Designing a small binder for chorismate mutase

The target is a chorismate mutase from an unclassified Variovorax, an enzyme of aromatic amino acid synthesis. The site is a helical stretch of its surface, approached by an 87-residue minibinder.

Target sequence: MHDVDAELVRLRGEIDAIDEQVGALLAHRFARTDALGAFKALAGEAAVDPRRQLQRKQLLHEMAGRHRLPLDLVVGLFDRIKEEVVRRHRAAGCGDHAPDA

Starting binder: SKDSEAEKKKKFVAFLRRKTANVEDEIEALKKELEADPSVSELEAQQIVNQKQNDFDAYLVREIPAFLARLKAEAAGGGSVSGFYQD

Computed backbone of the complex, before any changes:
Amino acid sequence: MHDVDAELVRLRGEIDAIDEQVGALLAHRFARTDALGAFKALAGEAAVDPRRQLQRKQLLHEMAGRHRLPLDLVVGLFDRIKEEVVRRHRAAGCGDHAPDA
Amino acid sequence: SKDSEAEKKKKFVAFLRRKTANVEDEIEALKKELEADPSVSELEAQQIVNQKQNDFDAYLVREIPAFLARLKAEAAGGGSVSGFYQD
Repeated sequence: MHDVDAELVRLRGEIDAIDEQVGALLAHRFARTDALGAFKALAGEAAVDPRRQLQRKQLLHEMAGRHRLPLDLVVGLFDRIKEEVVRRHRAAGCGDHAPDA
Repeated sequence: SKDSEAEKKKKFVAFLRRKTANVEDEIEALKKELEADPSVSELEAQQIVNQKQNDFDAYLVREIPAFLARLKAEAAGGGSVSGFYQD
């Protein structure tokens, strides 16, 4: 029996489970931003709030620090997520302005 | 007509806030129930709670555009929006 091989299988299984958690949280986040987009359409308000964008930059910086993650990784990840949020809002008939979340 | 478009939106927003508050209360009760259940991990509990929020968010994503479409149709002489906030 190869104990190292068994440990590799266990670690890969744990990583797969973590990836599933990340996927579930991302889906939850999109549900929340979809609802946000719907409320903005109801209010007839512009999609962009500069104060919220400033708040988000600070939150990402603090989150990267708290979790000891590279800042460029965190920013890149949430930029890509924001692109998908914008796509969803445009597909639903929202205006050209990107949501702040 | 009886209510202005702005007043109808205000009534709908008030209705949605009440439903939101009710769902938030249900979620808080669910969190407490899951925290007391030794068979449920903290992670599993969070996932169950998040899914309940997702279901309500999906309701909002369906109902808000439907209300806006019905409001537009009502302005053109067809239909009524009162069913969105009277049940």

The site runs from target Gln21, through polar His28 and Arg32, to hydrophobic Phe39 and Leu42. The binder's second helix lies along it, and its first helix joins at the hydrophobic end. Every structure and binding outcome here, however plausible, is computed rather than measured. Each trial alters the working design, meaning the best so far.

1. Binder Leu43 rests against target Gln21, while Pro65 has no steady contact with the target. With isoleucine in place of Leu43 and alanine in place of Pro65, would binding get stronger? Result: Yes, it is predicted to strengthen, and both substitutions enter the working design. Ile43 still meets Gln21, binder Lys9 gains a hydrogen bond to the backbone of target Leu42, and binder Leu60 leaves target Ala35. Removing a proline may steady the helix, though neither substitution is tested alone.

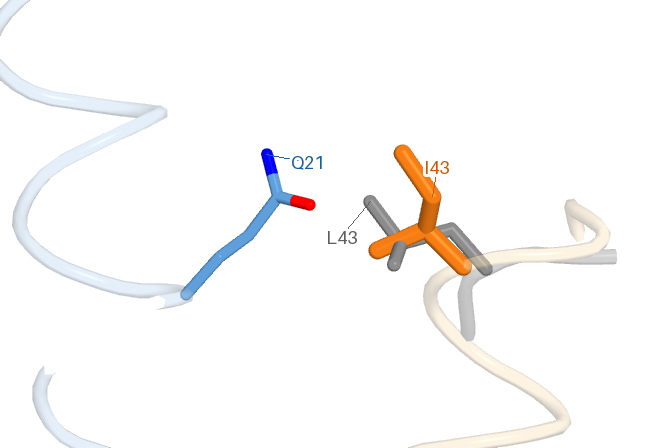
Isoleucine (orange) in place of Leu43 (gray) beside target Gln21 (blue), with the old binder laid onto the new pose. In every panel, a dashed line is a polar contact in that particular model; the text goes by what most predictions agree on, which may be fewer bonds.

2. Binder Asp57 lies against target Ala31 and Ala35 and forms a salt bridge with Arg32; binder Leu68 touches target Ala41 and Leu42; binder Lys31 and Glu33 have no steady target partners. Does putting arginine in place of Lys31, glutamine in place of both Glu33 and Leu68, and serine in place of Asp57 raise, lower or preserve binding? Result: It lowers predicted binding sharply. Ser57 hydrogen-bonds to Arg32 and Gln68 to the backbone of Ala41, but these bonds probably cannot repay the lost charge pairing and hydrophobic contact.

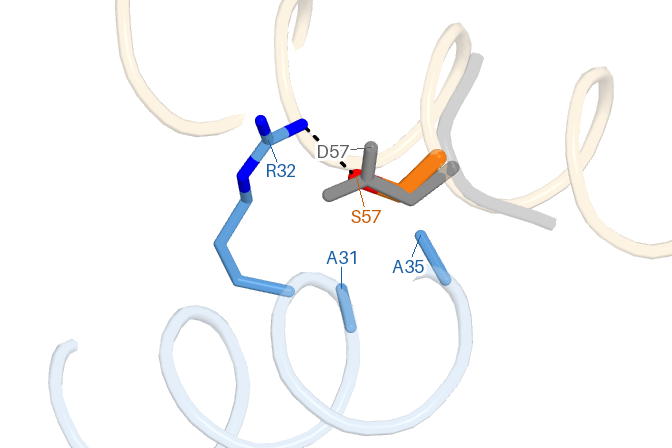
Serine in place of Asp57, with target Ala31, Arg32 and Ala35.

3. Binder Asn50 touches target His28, and Leu68 meets target Ala41 and Leu42. How would binding shift with phenylalanine in place of Asn50 and glutamine in place of Leu68? Result: It is expected to weaken. Phe50 spreads across target Ala24, Leu25 and His28, while Gln68 again bonds to the Ala41 backbone. A polar amide beside Leu42 may cost more than the ring adds, but this trial cannot separate the two.

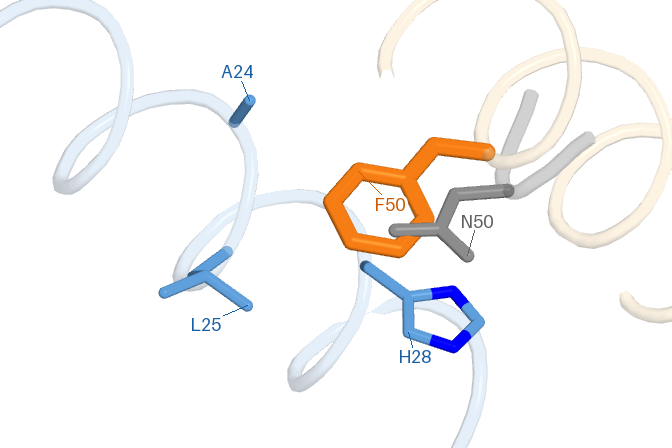
Phenylalanine in place of Asn50, with target Ala24, Leu25 and His28.

4. Binder Asp57 pairs with target Arg32, and Leu68 covers target Ala41 and Leu42. If the binder carried proline in place of Asp57 and glutamate in place of Leu68, would binding get stronger? Result: No, it is predicted to weaken greatly. No reliable bound arrangement emerges, so new contacts cannot be read. Proline may disrupt the helix as well as removing the charge, and glutamate probably suits a hydrophobic patch poorly.

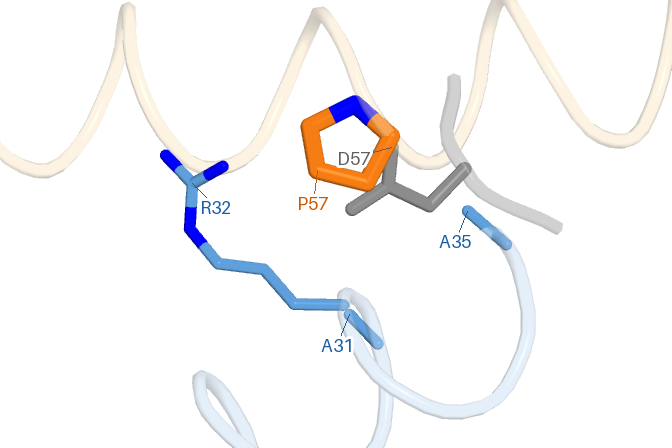
Proline in place of Asp57, with target Ala31, Arg32 and Ala35.

5. Binder Ile64 nestles among target Ala38, Phe39 and Leu42, two turns beyond the Asp57 salt bridge. Do leucine in place of Asp57 and valine in place of Ile64 raise, lower or preserve binding? Result: They lower modelled binding by a wide margin. Leu57 touches target Ala31 and Arg32 without pairing charges, and Val64 reaches only Ala38. Binder Ile43 and Gln53 lose their contacts too, suggesting that the interface loosens along its length.

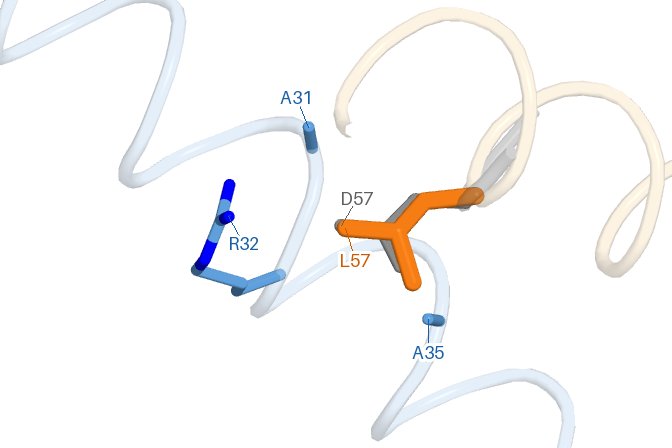
Leucine in place of Asp57, with target Ala31, Arg32 and Ala35.

6. Binder Phe12 leans on target Leu42, and Gln53 on target His28 and Arg32. How would binding shift with tyrosine in place of Phe12 and arginine in place of Gln53? Result: It is predicted to weaken. Both new residues keep the old partners, but Arg53 brings a positive charge close to that of Arg32. Repulsion is a likely cause, although the tyrosine hydroxyl may contribute.

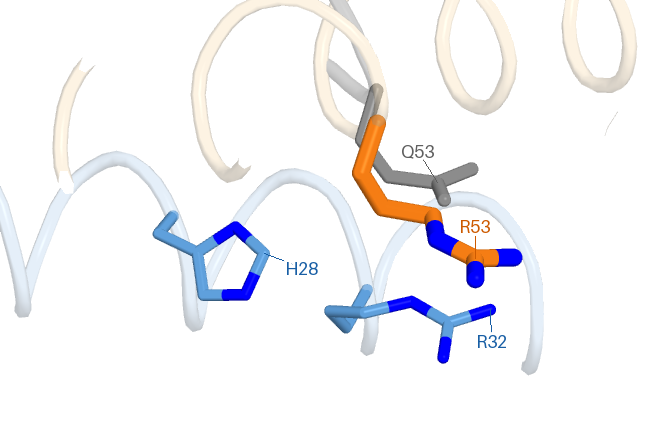
Arginine in place of Gln53, with target His28 and Arg32.

7. Binder Leu16, Leu60 and Ile64 gather around target Phe39, while Ile64 and Leu68 touch target Leu42. Would binding strengthen with methionine in place of both Leu16 and Ile64, tyrosine in place of Leu60, and asparagine in place of Leu68? Result: No, computed binding falls steeply. The binder cannot be placed with confidence, perhaps because so many changes of shape and polarity spoil the hydrophobic fit.

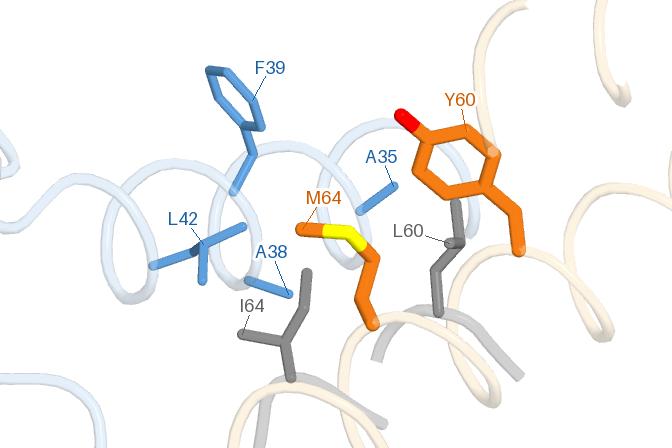
Methionine in place of Ile64 and tyrosine in place of Leu60, with target Ala35, Ala38, Phe39 and Leu42.

8. Binder Ile43 meets target Gln21, Asp57 pairs with target Arg32, and Leu60 and Ile64 touch target Phe39. Take lysine in place of Ile43, valine in place of Asp57, and tyrosine in place of both Leu60 and Ile64: is binding raised, lowered or preserved? Result: It is greatly lowered in the prediction, which yields no trustworthy complex. Valine cannot form the salt bridge, and two large rings may crowd Phe39.

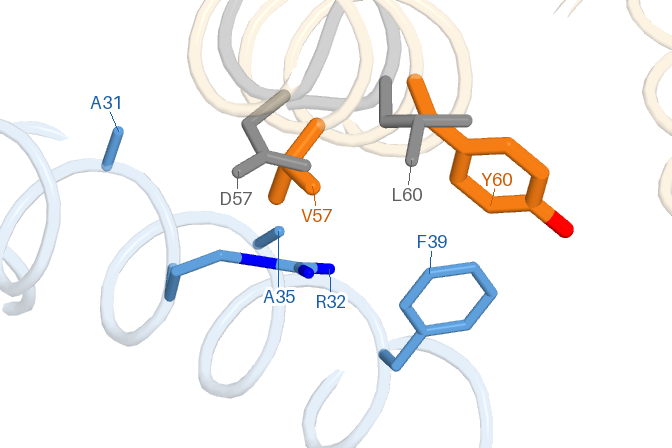
Valine in place of Asp57 and tyrosine in place of Leu60, laid onto the earlier design's pose, with target Ala31, Arg32, Ala35 and Phe39.

9. Binder Phe12, Ile64 and Phe67 all contact target Leu42, and Asp57 engages target Arg32. How would binding respond to tryptophan in place of Phe12, asparagine in place of Asp57, tyrosine in place of Ile64, and methionine in place of Phe67? Result: It is expected to be far weaker. The binder's position becomes uncertain, leaving the missing charge and extra bulk near Leu42 as conjectures.

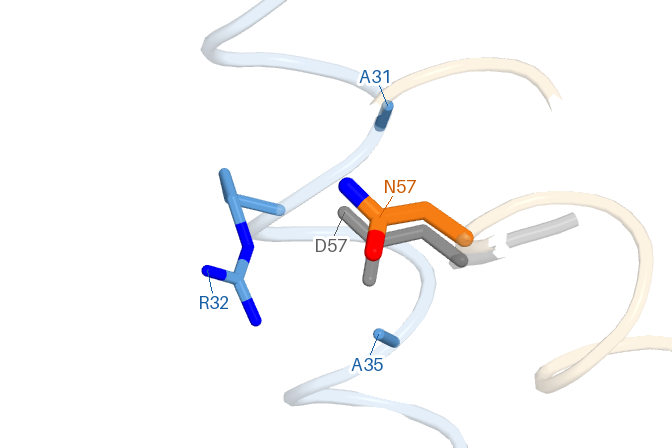
Asparagine in place of Asp57, laid onto the earlier design's pose, with target Ala31, Arg32 and Ala35.

10. Binder Leu16 touches target Phe39, and at the opposite end Ile43 touches target Gln21. Would glutamate in place of Leu16 and serine in place of Ile43 make binding stronger? Result: No, predicted binding becomes much weaker. Glu16 holds no steady contact, and Ser43 only grazes Gln21. Losing nonpolar contact at both ends of the site is a plausible explanation.

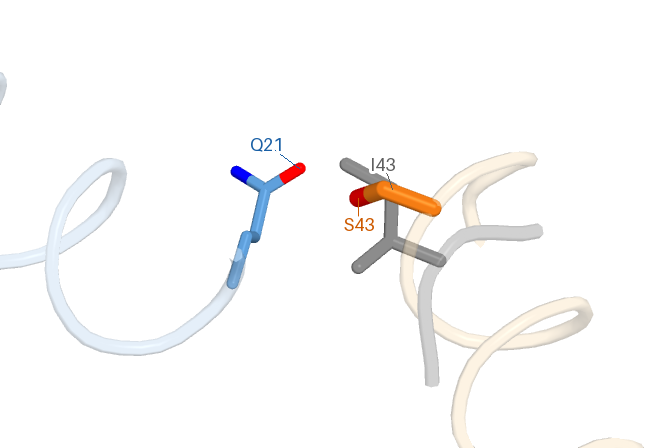
Serine in place of Ile43, with target Gln21.

11. Binder Asn50 and Gln53 flank target His28, while Leu60 and Ile64 meet target Phe39. Do glutamine in place of Asn50, lysine in place of Gln53, glutamate in place of Leu60, and threonine in place of Ile64 raise, lower or preserve binding? Result: They lower computed binding severely, leaving no dependable structure to inspect. Polar groups probably serve Phe39 poorly, and lysine may repel target Arg32.

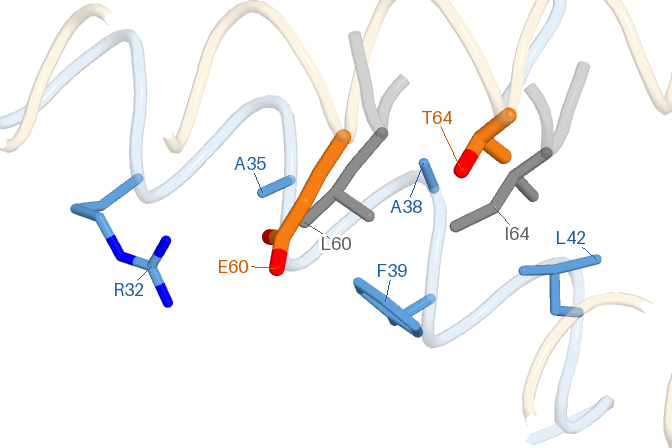
Threonine in place of Ile64 and glutamate in place of Leu60, with target Arg32, Ala35, Ala38, Phe39 and Leu42.

12. Binder Phe12 contacts target Leu42, which Val13 just brushes; Leu16 meets target Phe39, and Asp57 target Arg32. How would binding shift with alanine in place of Phe12, serine in place of Val13, glutamate in place of Leu16, and methionine in place of Asp57? Result: A large loss is predicted, with no convincing placement of the binder. Stripping hydrophobic side chains from the first helix while removing the salt bridge likely takes away two supports at once.

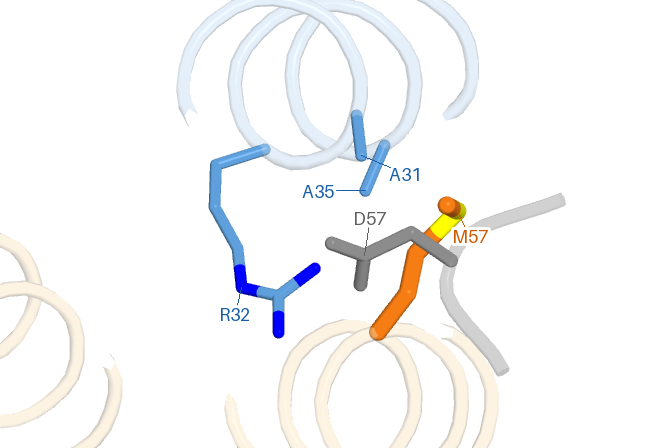
Methionine in place of Asp57, with target Ala31, Arg32 and Ala35.

13. Binder Val61 sits against target Asp34, and Leu68 against target Ala41 and Leu42. If the binder carried alanine in place of Val61 and valine in place of Leu68, would binding get stronger? Result: No, it is modelled as far weaker, and the bound arrangement is unresolved. Both side chains remain nonpolar but shrink, suggesting that reach matters as well as chemistry.

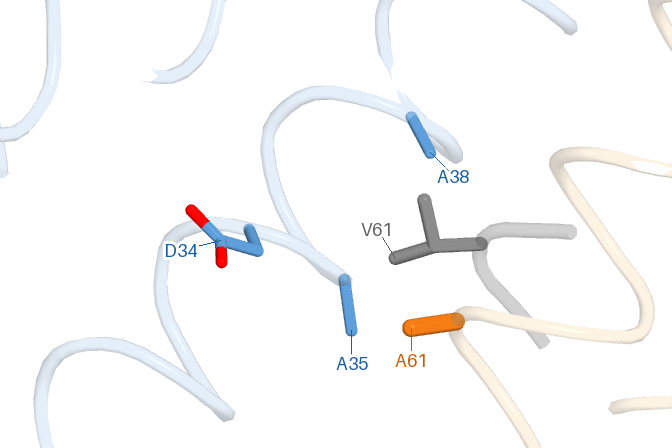
Alanine in place of Val61, with target Asp34, Ala35 and Ala38.

14. Binder Asn50 touches target His28, Gln47 skims target Gln21 and Ala24, and binder Glu28 and Arg70 lack steady target contacts. Do alanine in place of both Glu28 and Arg70, asparagine in place of Gln47, and phenylalanine in place of Asn50 raise, lower or preserve binding? Result: They raise predicted binding, and all four join the working design. Phe50 covers target Ala24, Leu25 and His28, while Asn47 only brushes Ala24. Binder Gln53 trades contact with target Arg32 for a hydrogen bond to His28, and binder Lys9 settles against target Leu42. The ring's broader contact plausibly helps, which would implicate Gln68 in trial 3, but the other substitutions may share the credit.

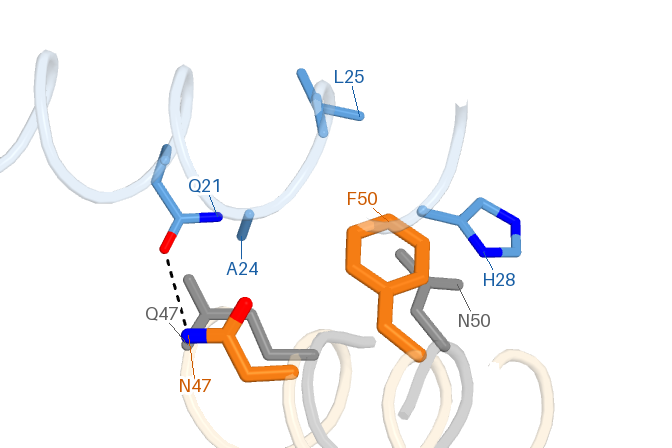
Phenylalanine in place of Asn50 and asparagine in place of Gln47, with target Gln21, Ala24, Leu25 and His28.

15. Binder Asn54 hydrogen-bonds to target His28 and touches target Ala31, while Val61 meets target Asp34. How would binding shift with tyrosine in place of Asn54 and isoleucine in place of Val61? Result: It is expected to weaken greatly. Ile61 adds contact with target Ala35 and Tyr54 keeps Ala31, but His28 loses its hydrogen bonds to binder positions 53 and 54, and Phe50 leaves target Ala24. The added bulk may push neighbouring residues out of position.

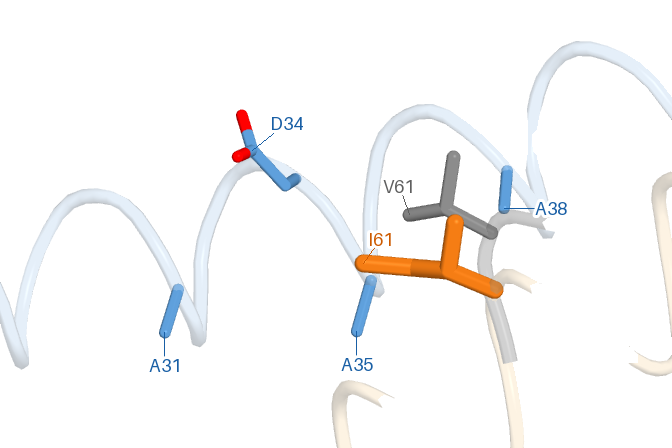
Isoleucine in place of Val61, with target Ala31, Asp34, Ala35 and Ala38.

16. Binder Lys9 lies against target Leu42 and bonds to its backbone, and Asp57 pairs with target Arg32. Would arginine in place of Lys9 and glutamate in place of Asp57 strengthen binding? Result: No, predicted binding drops sharply. Arg9 keeps the hydrogen bond but loses the packing, while Glu57 retains the salt bridge and adds a bond to the Arg32 backbone. These contacts do not explain so large a loss.

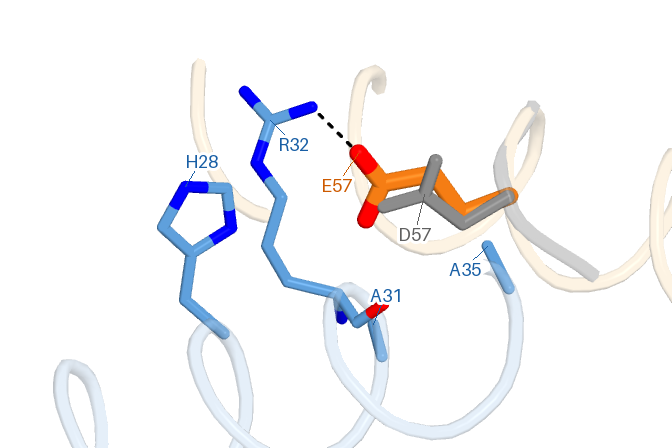
Glutamate in place of Asp57, with target His28, Ala31, Arg32 and Ala35.

17. Binder Ile43 meets target Gln21, Asn47 grazes target Ala24, Phe50 covers target Ala24, Leu25 and His28, and Asp57 pairs with target Arg32. Do alanine in place of Ile43, glutamine in place of Asn47, and asparagine in place of both Phe50 and Asp57 raise, lower or preserve binding? Result: They lower modelled binding greatly. Ala43 and Gln47 make no steady contact, Asn50 scarcely reaches His28, and Asn57 keeps target Ala31 and Ala35 but loses Arg32. Reduced packing and the missing salt bridge probably both contribute.

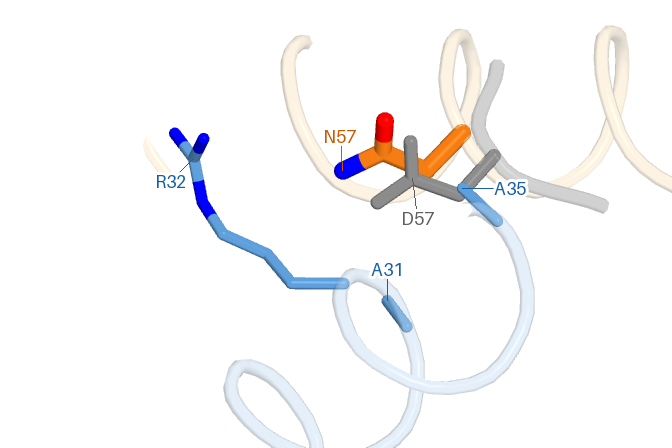
Asparagine in place of Asp57, with target Ala31, Arg32 and Ala35.

The best design overall comes from trial 14. It carries Ile43 and Ala65 from trial 1, together with Ala28, Asn47, Phe50 and Ala70. It is predicted to bind far better than the starting binder, and its interface is modelled with confidence.

Final binder: SKDSEAEKKKKFVAFLRRKTANVEDEIAALKKELEADPSVSEIEAQNIVFQKQNDFDAYLVREIAAFLAALKAEAAGGGSVSGFYQD

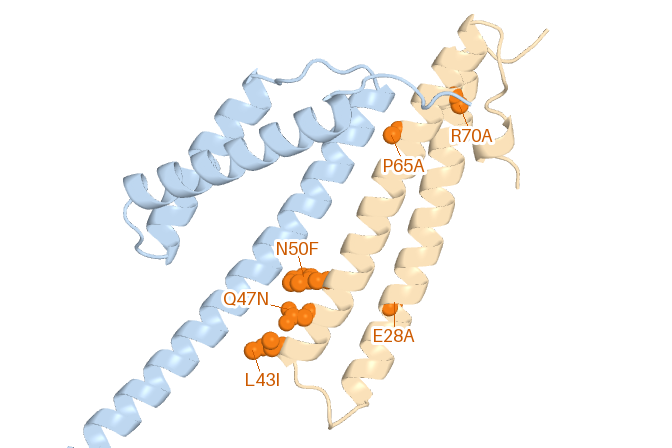
The whole final complex, with the target pale blue, the binder pale orange, and side chains that differ from the start as orange spheres.

What, then, does this target want? At the centre, the predictions favor aspartate at binder position 57, paired with target Arg32 beside Ala31 and Ala35. Every variant replacing it fares far worse, even with glutamate, although each also carries other substitutions. Around target His28, they favor neutral hydrogen-bonding side chains, binder Gln53 and Asn54, with Phe50 extending over target Ala24 and Leu25 and Ile43 reaching target Gln21.

Around target Phe39 and Leu42, the predictions favor a closely fitted hydrophobic group: binder Phe12, Leu16, Leu60, Ile64, Phe67 and Leu68, bordered by Val61 and the backbone-bonding Lys9. They argue against shrinking or enlarging that group or making it polar, against positive charge beside target Arg32, and against accepting a new hydrogen bond at the price of a salt bridge or hydrophobic contact.